Nanobody substitutions against a bacterial CHAD domain-containing protein

Target sequence: MTQSKVAGLLESLTRLIPGISGYQAKEKRRSADKAVREKAAGAVIRCRGRISRLITEMSRNGDLASLKSIGALERVAIRLERLEDELRHAAYGYTGFFDEAGVGQDELALLYEFDIELLSESEKLEGLVPDQQAGTTEGWLQSLSDTVGVVQRSFEDRKRVVERKDPG

Starting nanobody, numbered sequentially along the chain: EVQLVESGGGLVQPGGSLRLSCTASGMIFSYSFMGWYRQAPGNQRELAATISNNGFTQYADSVKGRFTISRDKNTVYLQMNSLKPEDTAVYYCHLHTISDDTGIQDYWGQGTQVTVSS

Co-folded model of the target and the binder:
């Protein structure tokens, strides 16, 4: 039943990126891959933008709690900047994935599962940053840091699928 | 050989609870999605719940809020609460994985019957 699983996964991915072609057609694989990575990078950029705005507002306040929180926010902003760069400038090792005439249904399913994970988790990032912050940042910043970690690991695991080819 | 060892099915009244478990033995995974698909009589097999090694979960709309999937290494658990007759199905443990030695692999359990009495 792998065929119906692949179709369902592509349907789910299409809800996240309307009009995405998927990976079945060889000539579409590079553009589909780029669409997923750019969508995730866009979510990361939006989150970093909200963090930057909070840092600016907190700098104007100048109290001790704000100064401690700014340092933590700056560290997360650096992680987001690095993550955005990795998504946009993916450094794949050797792979036949983009050039192979066929790709297995198991490979399609796994790649779509990773796409959905990557996109779903990256879209959560912006919503974890409050519009305005006074006082402590510990709760929401920890949730944000954990989600950044999930996005990062999801992208690395996705790269393994792209960097592997069918046995034999 | 990877083996999926399933347990936890049975008969339960509507509104009751069951907990399924599944352990993947015989290999070390680089990455995986684990969970359950279910098949009711006359229907096609459908996703119930999955969880990745990164903790990302997905649920069918029909089970959201009632089922909770969790994972401890190679063992996955499905807590099924507020069970309905519509949840009656064979639940198949599923492992979709990538391994350095064997590449991409897709494994299915033998299935566990869950029956919610009317």

None of these binders has been made or assayed, so every structure and binding outcome is a prediction.

1. Problem: The starting nanobody is the first template, the running best against which each mutant is judged. Its Tyr31 packs against target Asp157, Phe33 against target Leu110, Glu113 and Phe114, and His94 hydrogen-bonds to target Lys5. How does Y31V with F33H and H94Y fare? Solution: It comes out ahead in the prediction and becomes the template. Val31 has no stable contact, His33 trades Leu110 for a hydrogen bond to target Glu117, and Tyr94 packs against Lys5 while hydrogen-bonding to Glu113. The new bonds to this acidic stretch may explain the gain.

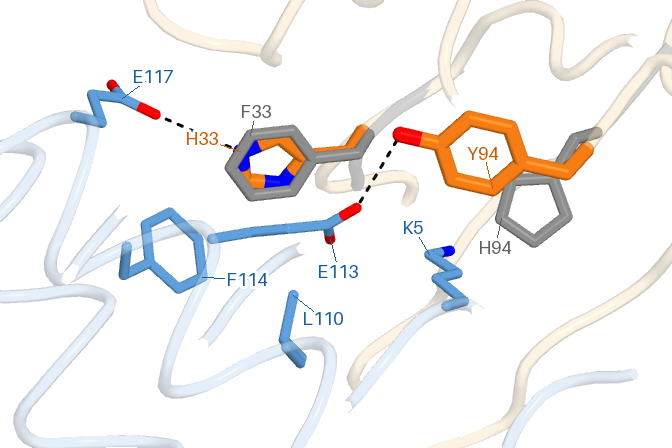
F33H and H94Y near target Lys5, Glu113 and Glu117, with old side chains gray, new ones orange and target residues blue. The close-ups each come from a single predicted structure, whose polar contacts are dashed; the text counts only contacts that most of the models share.

2. Problem: In CDR3, Tyr94 touches target Lys5 and Glu113, while the binder's Asp106 forms a salt bridge with Lys5 but lies beside the target's own Asp106. What follows from Y94P and D106E? Solution: The mutant falls far behind in the prediction. Pro94 makes no lasting contact, and Glu106 keeps both the salt bridge and the like-charge neighbor. Binder His96 also loses target Ala109 and Glu113, so proline may be disturbing the base of the loop.

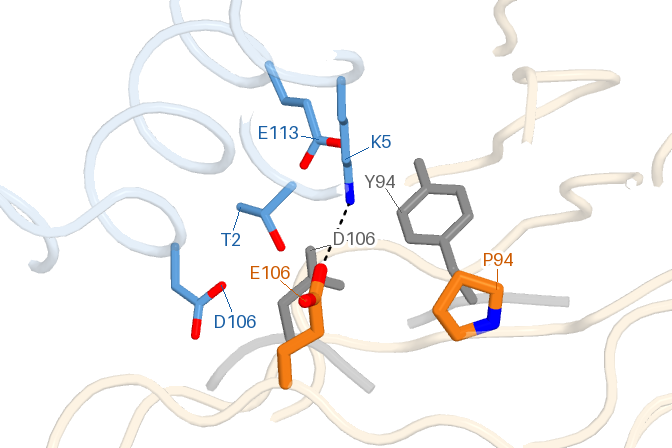
Y94P and D106E beside target Lys5, Asp106 and Glu113.

3. Problem: Phe56 in CDR2 rests on target Ile116, Glu117, Ser120 and Glu121, and Tyr94 spans target Lys5 and Glu113. What do F56R and Y94W do? Solution: Predicted binding is far behind the template's, with no reliable placement on the target. Arginine might seem suited to the glutamates, but the ring's packing may matter more, or tryptophan may be too bulky at 94.

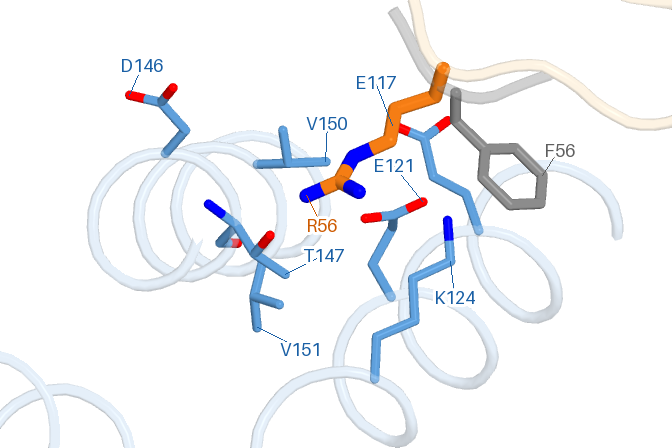
F56R overlaid on the template's pose, near target Glu117, Glu121 and Val150.

4. Problem: Ser52 in CDR2 hydrogen-bonds to target Glu117, and Thr97 in CDR3 only grazes target Leu110. How does S52L with T97S compare? Solution: The prediction puts it far behind, and its binding position is uncertain. Leucine's side chain cannot donate a hydrogen bond, making it a likelier cause than the conservative substitution at 97.

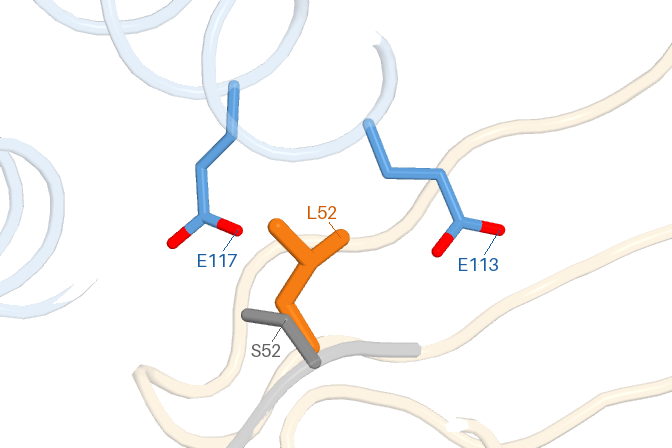
S52L overlaid on the template's pose, near target Glu113 and Glu117.

5. Problem: S52W replaces the same partner of target Glu117, and D106N neutralizes the binder aspartate that pairs with target Lys5 beside target Asp106. Where does this mutant land? Solution: It lands far behind in the prediction, without a credible docked arrangement. Asparagine should ease repulsion but forfeits the salt bridge, and tryptophan probably crowds the space that serine occupies.

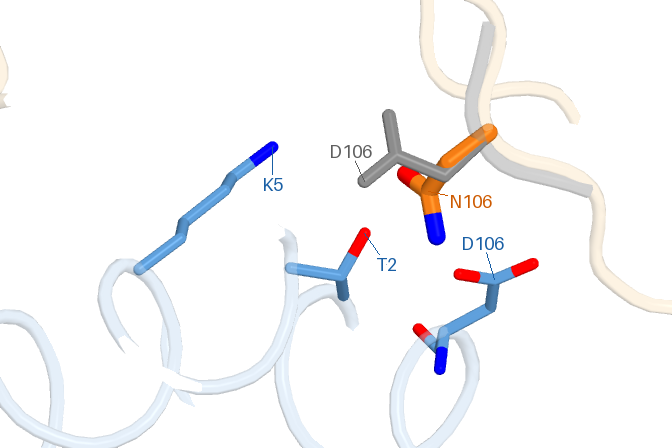
D106N overlaid on the template's pose, near target Thr2, Lys5 and Asp106.

6. Problem: Phe56 covers the target patch from Ile116 to Glu121, and Asp100 in CDR3 forms a salt bridge with target Arg164. What is the effect of F56L and D100A? Solution: This pair also comes out far behind in the prediction, with no well-defined complex. Leucine is hydrophobic but lacks a flat ring, and alanine has no charge, so either loss could be responsible.

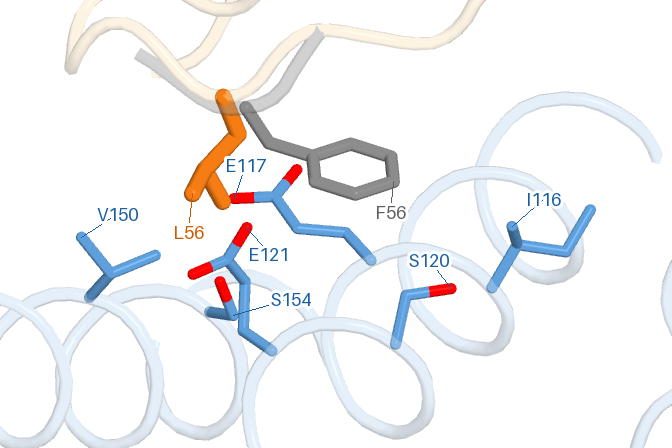
F56L overlaid on the template's pose, near target Ile116, Glu117, Ser120 and Glu121.

7. Problem: Tyr94 contacts target Lys5 and Glu113, and binder Asp106 sits by target Lys5 and Asp106. What happens with Y94D and D106S? Solution: The prediction places the mutant ahead, and it becomes the template. Asp94 takes over the salt bridge to Lys5, although it lies near the like-charged Glu113, and Ser106 just brushes target Asp106. Binder Val31 now packs against target Phe114, Asp157 and Arg160. Relocating the negative charge plausibly preserves the attraction to Lys5 while relieving repulsion from target Asp106.

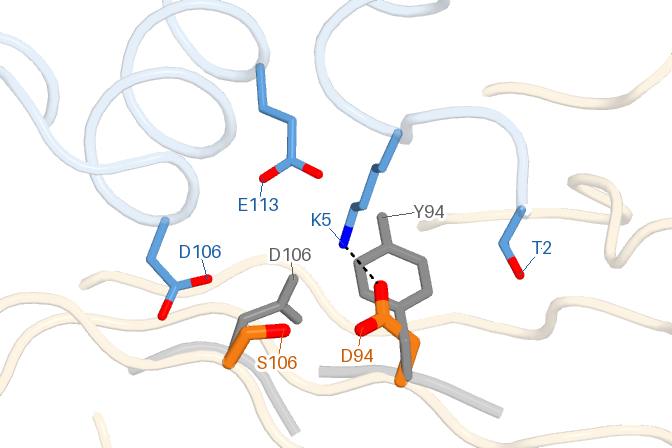
Y94D and D106S beside target Lys5, Asp106 and Glu113.

8. Problem: Ser52 still bonds to target Glu117, and Ser106 lightly touches target Asp106. How do S52R and S106T perform? Solution: They leave the mutant far behind in the prediction, with no dependable binding mode. Arginine complements glutamate in charge, yet like leucine and tryptophan it is much larger than serine. That suggests limited room at 52, though each was tried alongside another substitution.

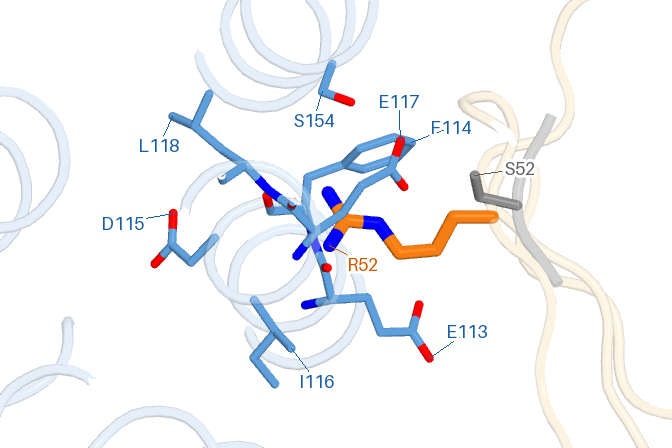
S52R overlaid on the template's pose, near target Glu113, Phe114 and Glu117.

9. Problem: His33 in CDR1 packs against target Glu113 and Phe114 and bonds to Glu117. Asn54 in CDR2 hydrogen-bonds to target Glu117, Arg153 and Asp157. What comes of H33S and N54F? Solution: In the prediction, the mutant trails far behind. The nanobody shifts, Ser33 bonds to Glu113, and Phe54 merely packs against Glu117. Binder Ser52 loses its bond to Glu117 too, and new contacts with target Lys5 and Leu9 apparently cannot replace this polar network.

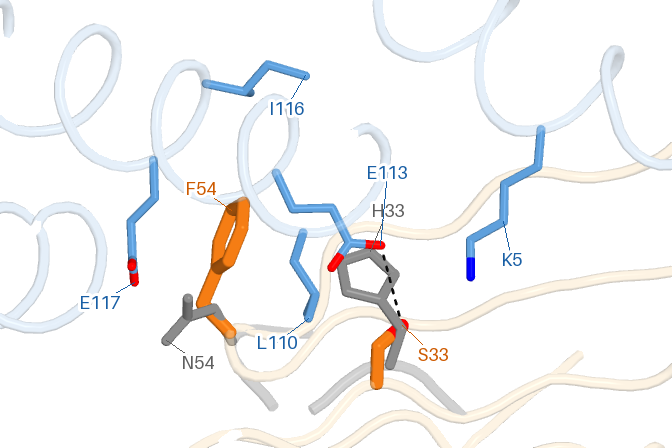
H33S and N54F near target Glu113, Ile116 and Glu117, with the template overlaid on the mutant's pose.

10. Problem: His33 touches target Glu113, Phe114 and Glu117. His96 in CDR3 packs against target Asp106, Ala109 and Leu110, hydrogen-bonding to Glu113 and the Asp106 backbone. How does H33F with H96I fare? Solution: It moves ahead in the prediction and is the new template. The restored Phe33 adds Leu110 to the residues His33 touched, while Ile96 keeps the packing without the hydrogen bonds. Binder Gln58 now bonds to Glu113, and Asn54 exchanges target Asp157 for packing against Val150. Two nonpolar side chains around Leu110 probably outweigh the lost bonds.

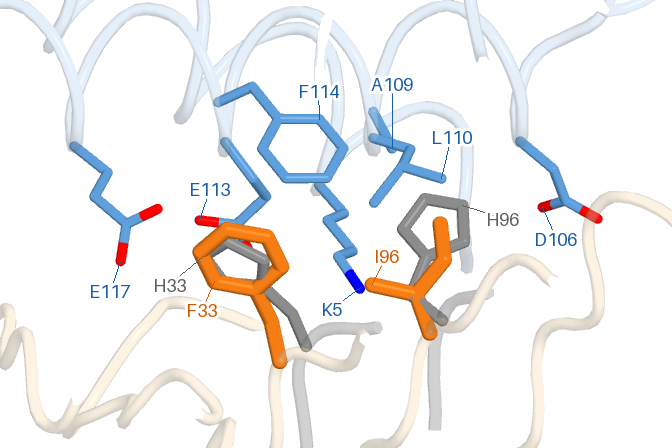
H33F and H96I beside target Ala109, Leu110, Glu113 and Phe114.

11. Problem: Phe56 lies on target Ile116, Glu117, Ser120 and Glu121, and Ile104 in CDR3 packs against target Asp106, Glu107 and Leu110. What do F56R and I104L give? Solution: The result is far behind in the prediction, with no trustworthy placement. Arg56 has now fared badly with two different partners, which points toward the missing ring, although Leu104 may contribute.

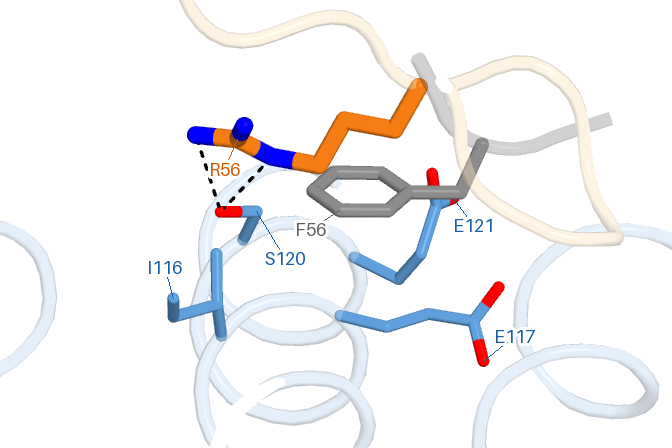
F56R near target Ile116, Glu117, Ser120 and Glu121.

12. Problem: Phe33 contacts target Leu110, Glu113, Phe114 and Glu117, and Asp100 now pairs with target Arg160. How does F33W with D100S compare? Solution: The prediction ranks it far behind. The binder moves, leaving Trp33 against Glu117 alone and Ser100 skimming target Thr2 and Lys5. An oversized ring, the lost salt bridge or both could drive the displacement.

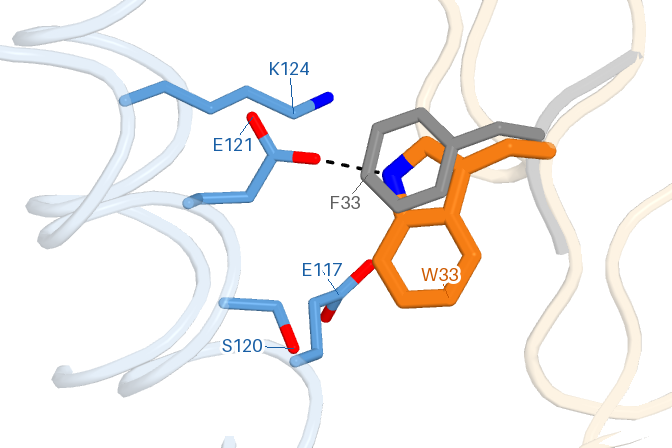
F33W near target Glu117, Ser120 and Glu121, with the template overlaid on the mutant's pose.

13. Problem: Asn54 hydrogen-bonds to target Glu117 and Arg153 and touches Val150, while Ser99 in CDR3 grazes target Arg160. What results from N54Y and S99Q? Solution: The mutant comes out behind in the prediction. Tyr54 packs against Val150 and Arg153 and bonds to target Asp157, while Gln99 remains marginal. The likely cost is losing the small amide that links Glu117 to Arg153.

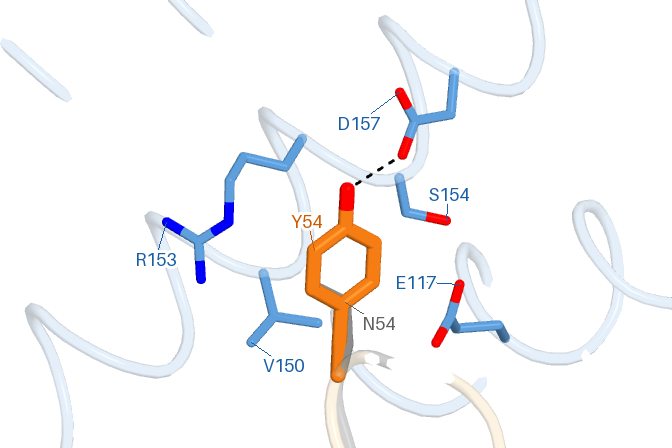
N54Y beside target Glu117, Val150, Arg153 and Asp157.

14. Problem: Phe56 covers target Ile116, Glu117, Ser120 and Glu121, Ser99 skims target Arg160, and Ser106 packs against target Asp106. What about F56Y, S99H and S106T together? Solution: The trio finishes far behind in the prediction. Tyr56 scarcely reaches Ile116, His99 has no consistent partner, and Thr106 gains a hydrogen bond to target Asp106. Binder Asn54 loses target Val150 and Arg153, and Gln58 its bond to Glu113, so even an added hydroxyl at 56 may unseat CDR2.

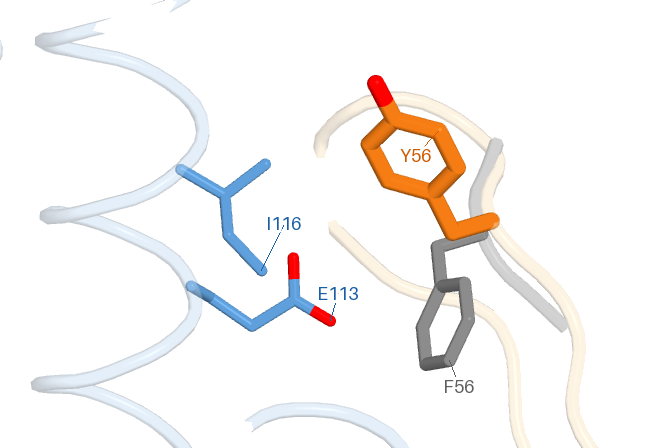
F56Y near target Glu113 and Ile116, with the template overlaid on the mutant's pose.

15. Problem: Phe33, Asn54 and Phe56 all touch target Glu117 and also reach target Leu110, Arg153 and Ile116, respectively. How do F33Y, N54D and F56S fare? Solution: The prediction leaves this mutant far behind, with its position on the target unresolved. Asp54 would probably repel Glu117, Ser56 gives up the ring, and Tyr33 adds polarity near a hydrophobic patch, but their effects cannot be separated.

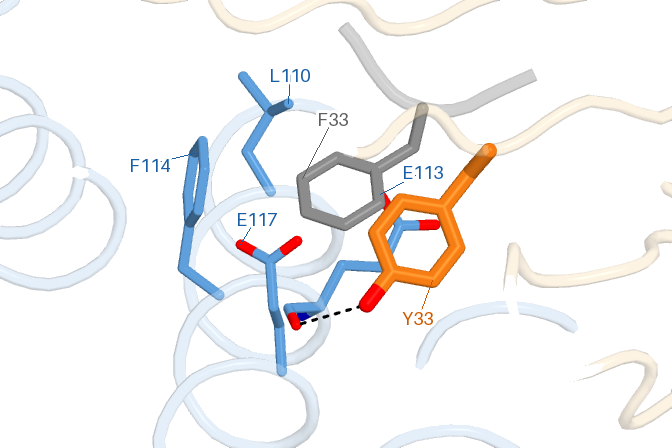
F33Y near target Leu110, Glu113, Phe114 and Glu117.

The best design is mutant 10, which carries Y31V, H94D, H96I and D106S relative to the start. It comes out far ahead of the starting nanobody in the prediction, with a confidently modelled interface.

Final sequence: EVQLVESGGGLVQPGGSLRLSCTASGMIFSVSFMGWYRQAPGNQRELAATISNNGFTQYADSVKGRFTISRDKNTVYLQMNSLKPEDTAVYYCDLITISDDTGIQSYWGQGTQVTVSS

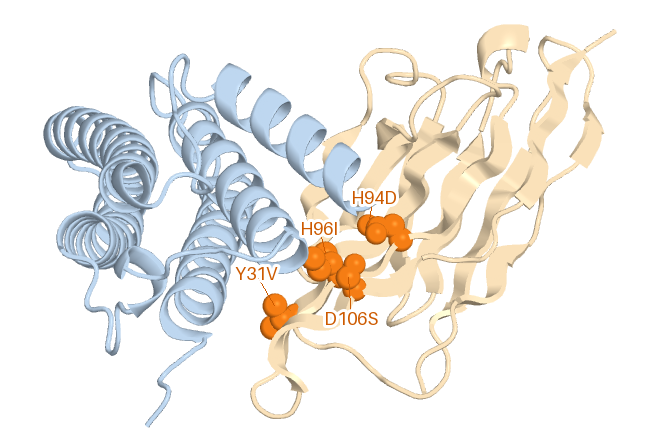
The final complex, with the target pale blue, the binder pale orange and side chains that differ from the start as orange spheres.

Because substitutions were always combined, each position's preference is an inference. On this helical surface, the predictions favor nonpolar packing around target Leu110 from binder Phe33, Ile96, Ile98 and Ile104, with Val31 against target Phe114 and Phe56 over target Ile116 to Glu121. They favor compact polar side chains at target Glu117, namely binder Ser52 and Asn54, with Gln58 bonding to target Glu113. They also favor aspartates at binder 94 and 100, facing target Lys5 and Arg160, and a small neutral serine at 106.

The predictions disfavor mutants with bulk at binder 52, a ring or an acid at 54, any tested replacement for Phe56, or an uncharged residue at 100. The same holds for serine, tyrosine or tryptophan at 33 and proline or tryptophan at 94. Although the target face is acidic, no mutant adding arginine at 52 or 56 improves predicted binding.